Student: The only histidine in PtsN, a PTS IIA-like nitrogen-regulatory protein, lies in the site this 63-residue minibinder is designed to cover.

Target: MKKLYEYLDEKNMLFTDSSVKDDILETMVDVCFSAGKVKDLEEFKTAIFEREAIMSTGIGLGIAVPHAKIGCVEDFFITVAILGEEVDWGAIDDKPVSIVFLIGGPENQQTEYLGILSKIVLFTKSETRRKALSSATTPEEVIKIFRPLN

Starting binder: DEEIRRSLRGARRLVEQDNRLAARTPRGKDILRRMRAAIDALDVAGLKEAFKEQGEFAEELAQ

In silico complex, binder last:
Amino acid sequence: MKKLYEYLDEKNMLFTDSSVKDDILETMVDVCFSAGKVKDLEEFKTAIFEREAIMSTGIGLGIAVPHAKIGCVEDFFITVAILGEEVDWGAIDDKPVSIVFLIGGPENQQTEYLGILSKIVLFTKSETRRKALSSATTPEEVIKIFRPLN
Amino acid sequence: DEEIRRSLRGARRLVEQDNRLAARTPRGKDILRRMRAAIDALDVAGLKEAFKEQGEFAEELAQ
């Protein structure tokens, strides 16, 4: 099974001062499409928004995990957004979100999806890691948090 | 620790919502119950196993 950092790509990250959930989601979809992760922009955008509308993916600790598994995605990827402002996401703990992990992947690959989800939640239970991510301003800084030297 | 447990329970809700057919079966309910127990105990290994098991079961149902 892949390590968490193997799903990251420097071209597939967002650093934004937007405070509007839907704008952030739309921009993240645009980012992963431009990075070559998704073959059909509108299909993936629809899937992400439809899933988010069912139940907020804000899981607490300032983290949201919007996601879709759909045929126009060949390989699992994570798009990371570091938010310059705290954003209302309807999270389970009623607190705003500052870090977003958007997960895209192929249809019917639930084991790998849940593997990625578990890695994200276990990785981010560390307050030190959450603070480092929130302070990151470049893709290289984000990668280093997930892939320490040695 | 309670803040961490609440967040992990949020992840469990995502799993339940994303796999509703599985979650309505006795096997799916048992996996979700074990996931909750692992969260309450902050049992990292147990949590990883429950996530893996839920994914495998959901794939079985889709076949």

How does the binder meet it?

Tutor: Binder D18 hydrogen-bonds to that histidine, H67, while binder helices 1 and 4 cover the surrounding surface. All structures and outcomes here come from computation, not experiment. Each mutation alters the binder in the best design so far, and the partners named are the target's.

Student: E56 in helix 4 makes a backbone hydrogen bond to T111. Does E56->L damage the interface?

Tutor: Yes, predicted binding suffers. Leucine keeps the bond and also leans on T111, so the contacts don't explain the loss.

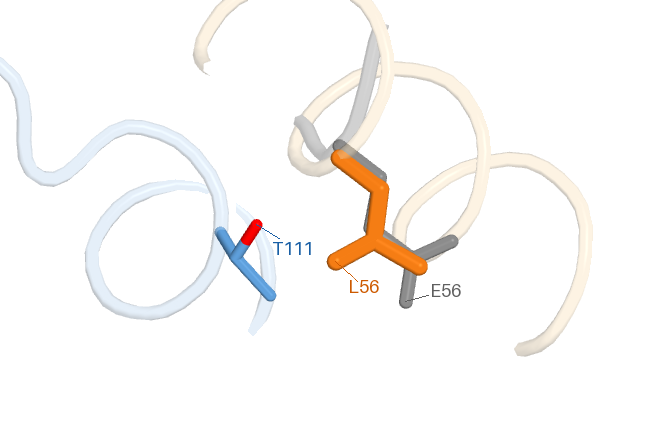
E56->L beside target T111, with the old side chain gray, the new one orange and the target blue. The close-ups each come from a single predicted structure, whose polar contacts are dashed; the text follows the consensus of the predictions, so the two can differ.

Student: L8 in helix 1 rests against V121. How does L8->D change binding?

Tutor: It sharply erodes predicted binding, and no reliable complex emerges. Burying a charge against valine is probably too costly.

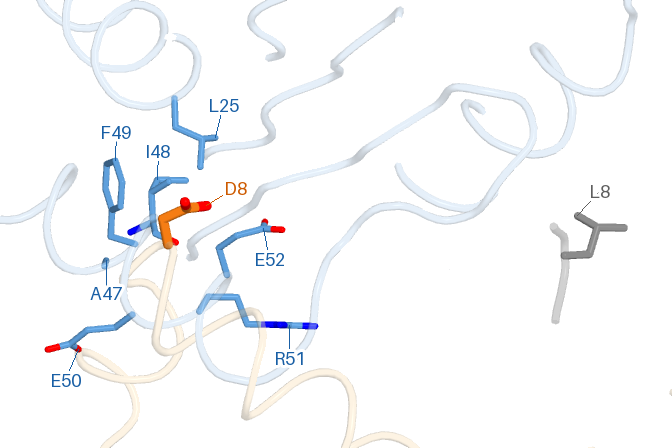
L8->D overlaid on the earlier pose, with target L25 and A47 through E52.

Student: N19, in a loop, hydrogen-bonds to Q110. Would you anticipate weaker binding from N19->Y?

Tutor: No, better binding is expected, so it is carried forward. Tyrosine keeps that bond, adds one to K69, and lies against Q110, Y113 and L114. Its ring probably covers surface that asparagine cannot reach.

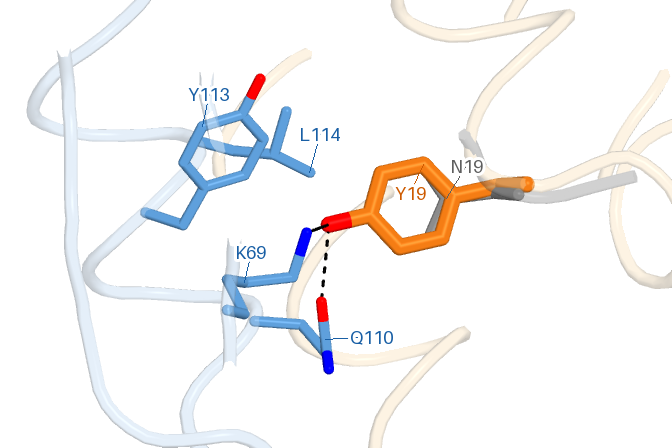
N19->Y with target K69, Q110, Y113 and L114.

Student: A58 in helix 4 touches Q110. Does A58->V favour binding or disfavour it?

Tutor: Neither, by the prediction, so alanine stays. Valine's extra bulk finds only the same partner.

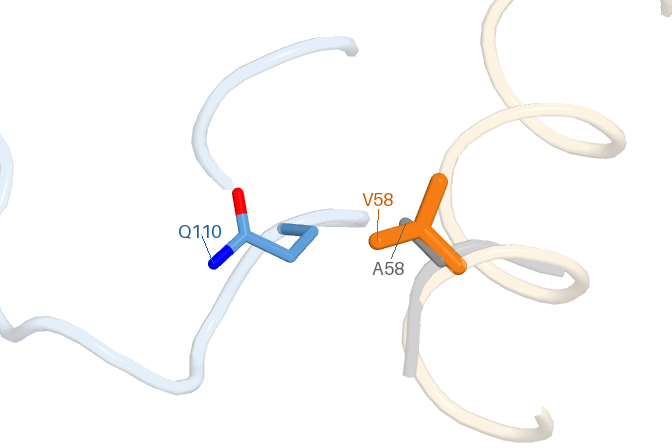
A58->V beside target Q110.

Student: Q17 in helix 1 lies against I54 and M55. Verdict on Q17->V?

Tutor: Strongly detrimental in the model. Valine keeps M55 but loses I54, probably because it is too short. Its branched shape also suits helices less well.

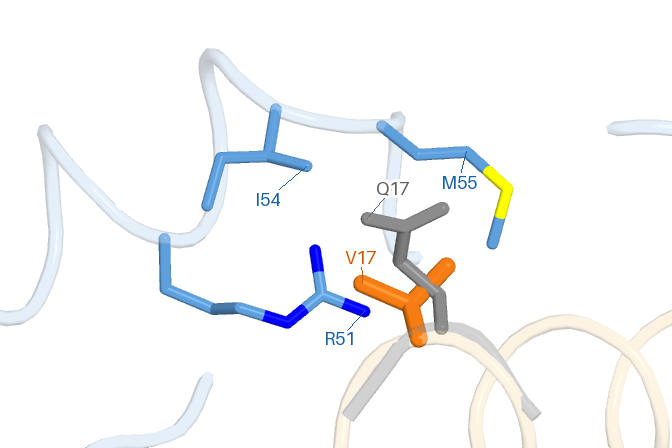
Q17->V with target R51, I54 and M55.

Student: K52 in helix 4 only grazes T111. Is K52->S worth synthesizing for tighter binding?

Tutor: No, it is predicted to bind far worse, with no dependable placement. So faint a contact doesn't explain that, though serine may weaken the helix.

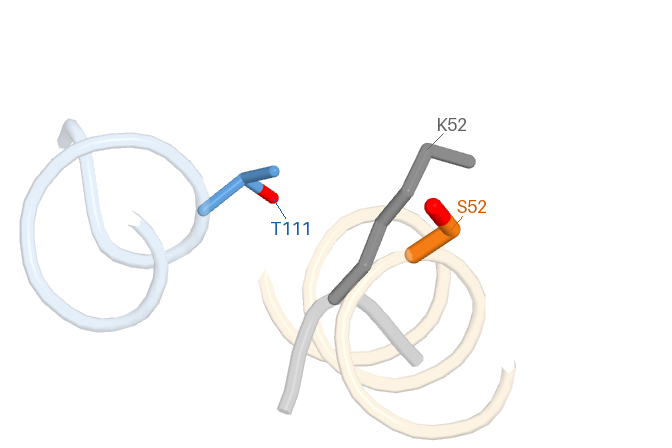
K52->S overlaid on the earlier pose, beside target T111.

Student: K48 in helix 4 rests on L122. Does K48->E harm the interface?

Tutor: No, it is predicted to help, and it is kept. Glutamate still meets L122, while binder D18 loses a hydrogen bond to Y113. The contacts show no gain, but negative charge may suit the target's nearby K119 and K125.

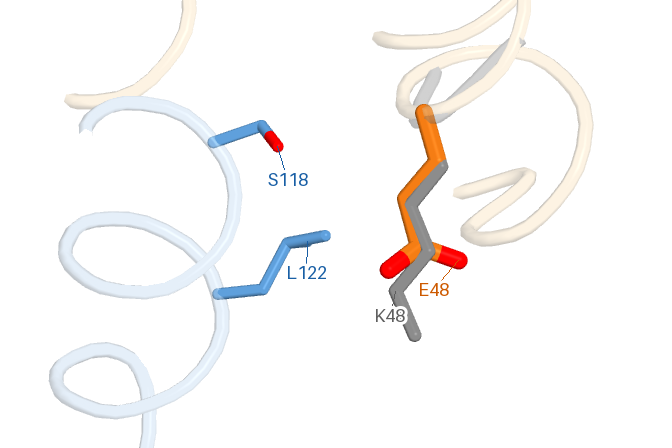
K48->E with target S118 and L122.

Student: I4 touches K125, R6 touches D93 and bonds to I92's backbone, and E56 bonds to T111. What does I4->L/R6->N/E56->N do?

Tutor: It weakens predicted binding. L4 keeps K125 and N56 adds a bond to T111, but N6 gives up both partners and merely brushes I59. That loss may matter, though the mutations can't be separated.

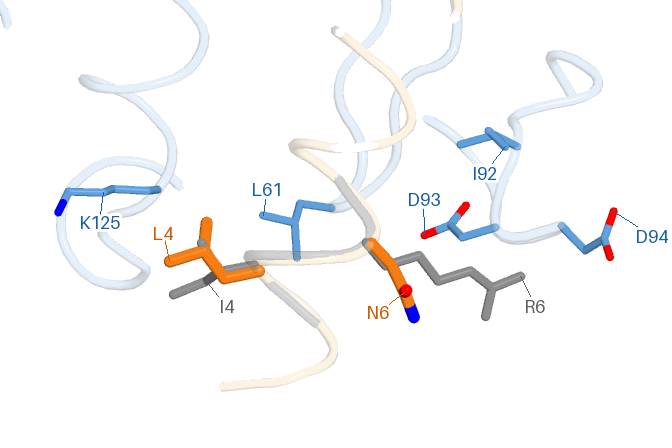
R6->N and I4->L with target L61, I92, D93, D94 and K125.

Student: A11 in helix 1 skims I59 and V121, Y19 meets Q110, Y113 and L114, and A58 touches Q110. Would you expect A11->K/Y19->H/A58->G to bind less well?

Tutor: Yes, much weaker binding is anticipated, and no trustworthy arrangement is found. A charge near hydrophobic residues, a smaller ring and a helix-loosening glycine could each contribute.

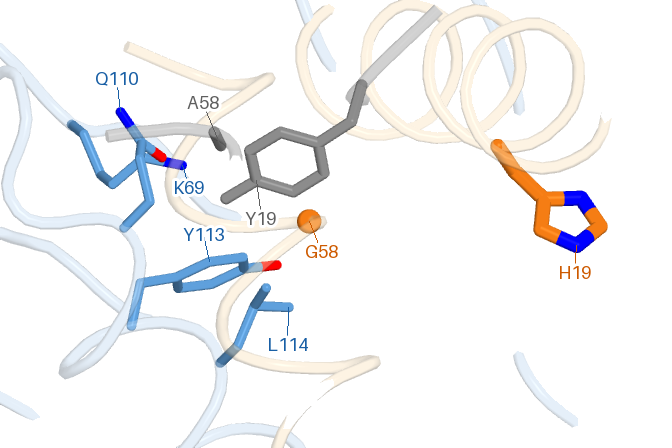
Y19->H and A58->G overlaid on the earlier pose, with target K69, Q110, Y113 and L114.

Student: L47 in helix 4 contacts L122. Is L47->R favourable or unfavourable?

Tutor: Heavily unfavourable in the prediction, which settles on no convincing complex. Arginine probably disrupts hydrophobic packing and brings positive charge near target K125.

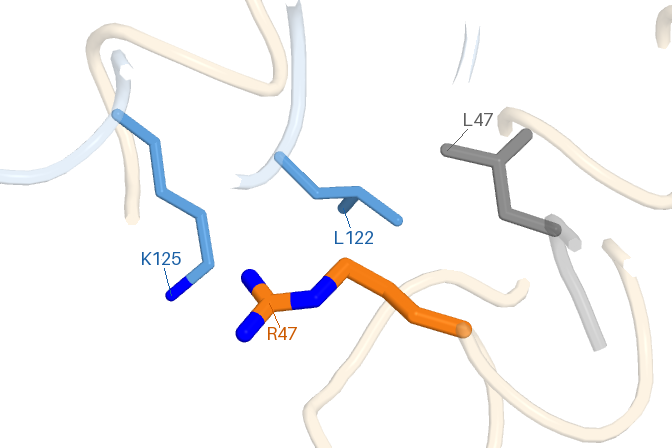
L47->R overlaid on the earlier pose, with target L122 and K125.

Student: A11 has only light contact with I59 and V121. Your verdict on A11->G?

Tutor: Predicted to be very detrimental. Glycine still skims both, but binder L14 loses M55. Removing the methyl group may loosen helix 1.

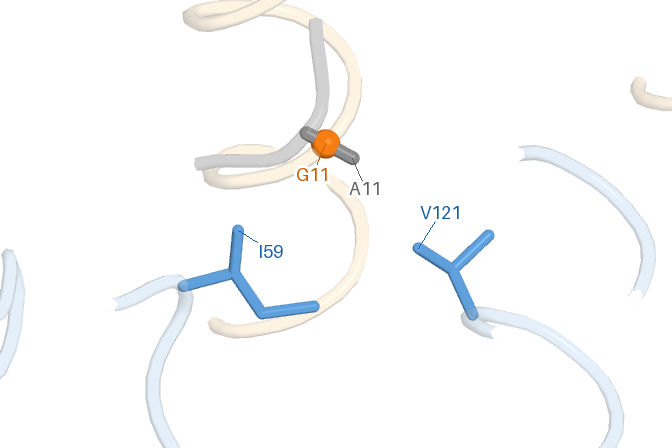
A11->G with target I59 and V121.

Student: G10 in helix 1 grazes I59 and I92. In helix 4, V44 touches L122 and A62 has no steady partner. Is G10->L/V44->D/A62->E worth making?

Tutor: Yes, predicted binding improves, and all three are carried forward. L10 nestles against I59, I92 and D93. D44 keeps L122 and forms a salt bridge with K125, while E62 meets N108 and hydrogen-bonds to Q110. Binder R6 and L47 lose their hold on D93 and L122, respectively. Added packing and polar pairing plausibly outweigh that, but no single mutation can take the credit.

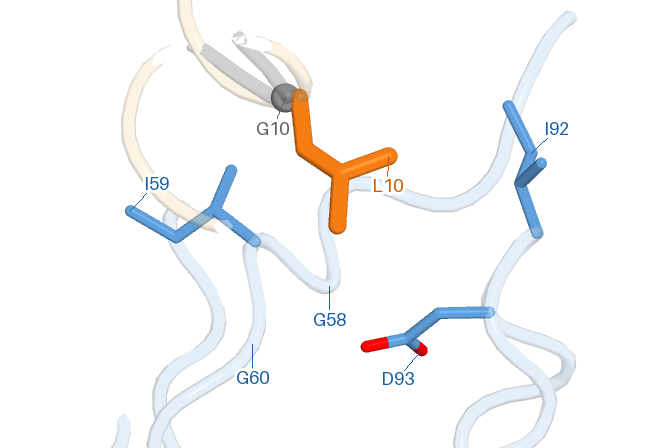
G10->L with target G58, I59, G60, I92 and D93.

Student: S7 in helix 1 bonds to I59's backbone and touches L61, Q17 meets I54 and M55, and L47 now just brushes L122. Does S7->I/Q17->I/L47->V damage the interface?

Tutor: Yes, predicted binding suffers badly. I7 touches I59, G60 and L61 but lacks the hydrogen bond, and V47 meets L122. I17 misses I54, as valine did, and binder G55 loses its bond to T111. The added hydrophobic contact apparently can't compensate.

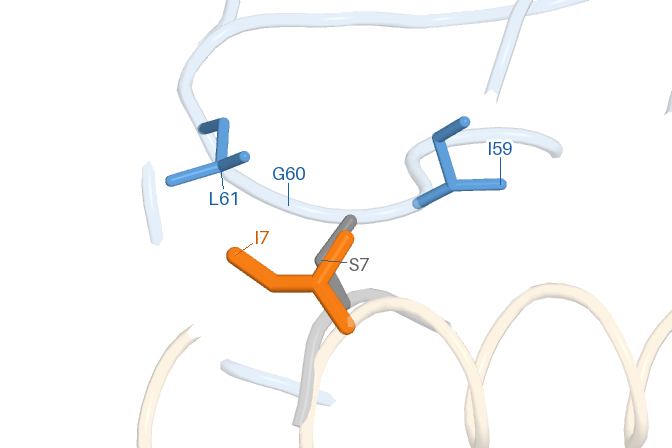
S7->I with target I59, G60 and L61.

Student: A11 still skims I59 and V121. How does A11->V affect binding?

Tutor: It leaves predicted binding about as is, so alanine remains. Valine fits against I59, L117 and V121, but binder L14 trades M55 and I59 for H67. The changes may cancel.

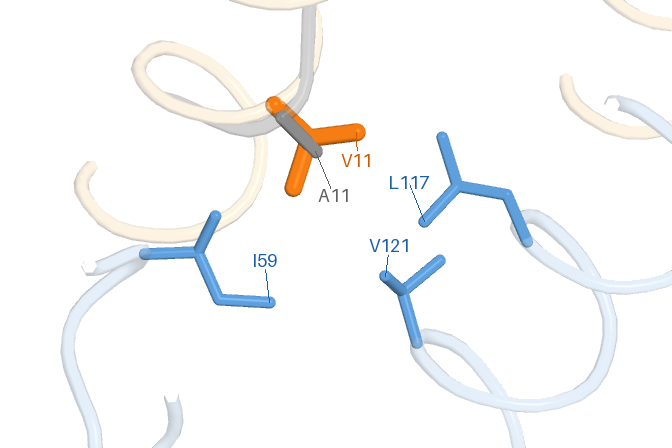
A11->V with target I59, L117 and V121.

Student: E59 in helix 4 hydrogen-bonds to the backbones of Q110 and T111, and to T111's side chain. Should E59->R bind less well?

Tutor: Yes, weaker binding is anticipated. Arginine only brushes Q110, although binder E48 gains a salt bridge with K119. Glutamate probably accepts hydrogen bonds from backbone NH groups at the start of a target helix, which arginine's side chain cannot do.

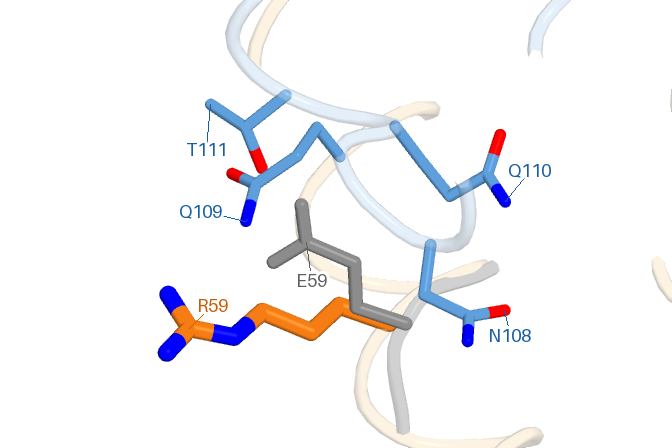
E59->R with target N108, Q109, Q110 and T111.

Student: L10 lies against I59, I92 and D93. Does L10->I favour binding or disfavour it?

Tutor: Neither, the model suggests, and leucine is retained. Isoleucine meets the same partners, so hydrophobic bulk may matter more than exact shape.

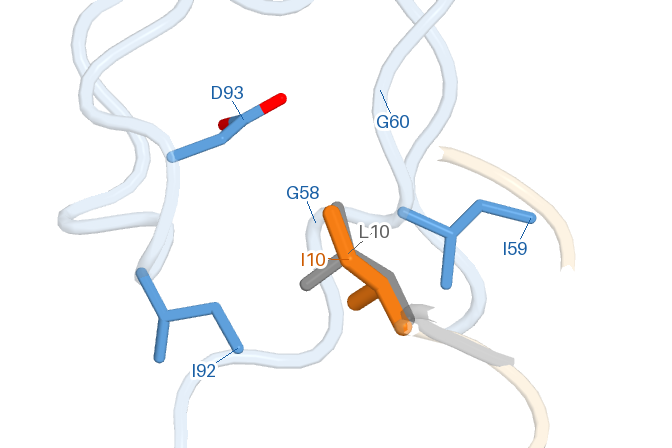
L10->I with target G58, I59, G60, I92 and D93.

Student: L14 in helix 1 covers M55, T57 and I59, and Q17 meets I54 and M55. F51 in helix 4 covers L114, L117 and S118. Verdict on L14->D/Q17->V/F51->E?

Tutor: Severely detrimental in the prediction, with no credible docked structure. Two charges now face largely hydrophobic surface, but Q17->V does badly alone, so their share is uncertain.

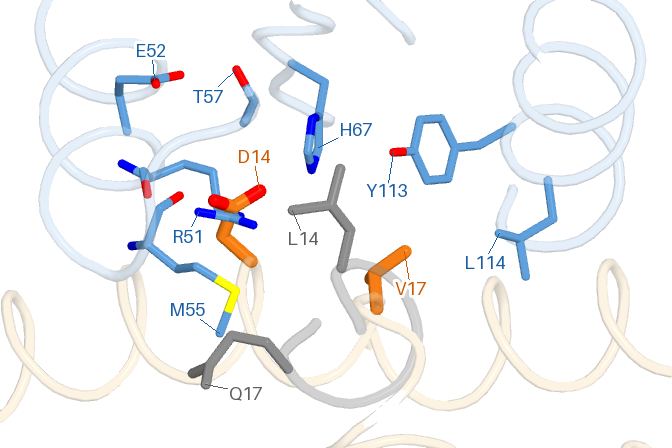
L14->D and Q17->V overlaid on the earlier pose, with target residues including M55, T57, H67 and L114.

Student: S7 bonds to I59 and touches L61, L8 rests on V121, and F51 covers L114, L117 and S118. Is S7->Q/L8->Y/F51->S worth synthesizing?

Tutor: No, it is expected to bind far worse. Q7 bonds to T124 instead of I59, Y8 keeps V121, and S51 only hydrogen-bonds to S118. Losing the phenylalanine ring is a plausible cause, though it isn't isolated.

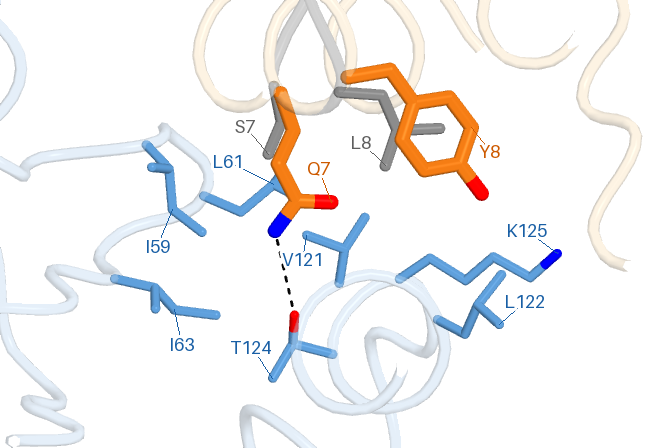
S7->Q and L8->Y with target residues including I59, L61, V121 and T124.

Student: Which design comes out best overall?

Tutor: The one carrying G10->L/N19->Y/V44->D/K48->E/A62->E. It has a confidently modelled interface and is predicted to bind far better than the start.

Final binder: DEEIRRSLRLARRLVEQDYRLAARTPRGKDILRRMRAAIDALDDAGLEEAFKEQGEFAEELEQ

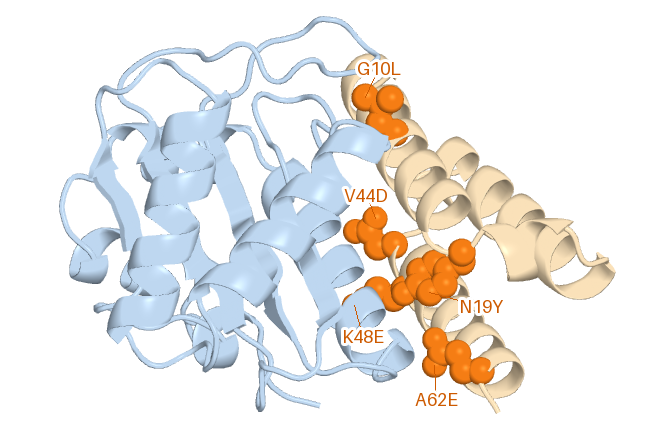
The final complex, with the target pale blue, the binder pale orange and side chains that differ from the start as orange spheres.

Student: So what does this target want from a binder?

Tutor: The predictions favour a hydrophobic centre: binder L8 against V121, L14 against M55 and I59, and F51 against L114 and L117, with leucine or isoleucine at 10 and alanine or valine at 11. Evidence for 10, 14 and 51 comes mainly from combined mutants.

Around that centre, they favour tyrosine at binder position 19, glutamine at 17 reaching I54, and glutamate at 59 gripping Q110 and T111. Binder S7 bonds to I59's backbone and D18 pairs with R51 and H67, though neither is tested alone. Glutamate at 48 is preferred to lysine, and acidic residues at 44 and 62 help as part of a group.

They disfavour aspartate at binder position 8, glycine at 11, branched hydrophobic residues at 17, and arginine at 47 or 59. They also disfavour serine at 52 and leucine at 56, so even positions with little side-chain contact deserve care.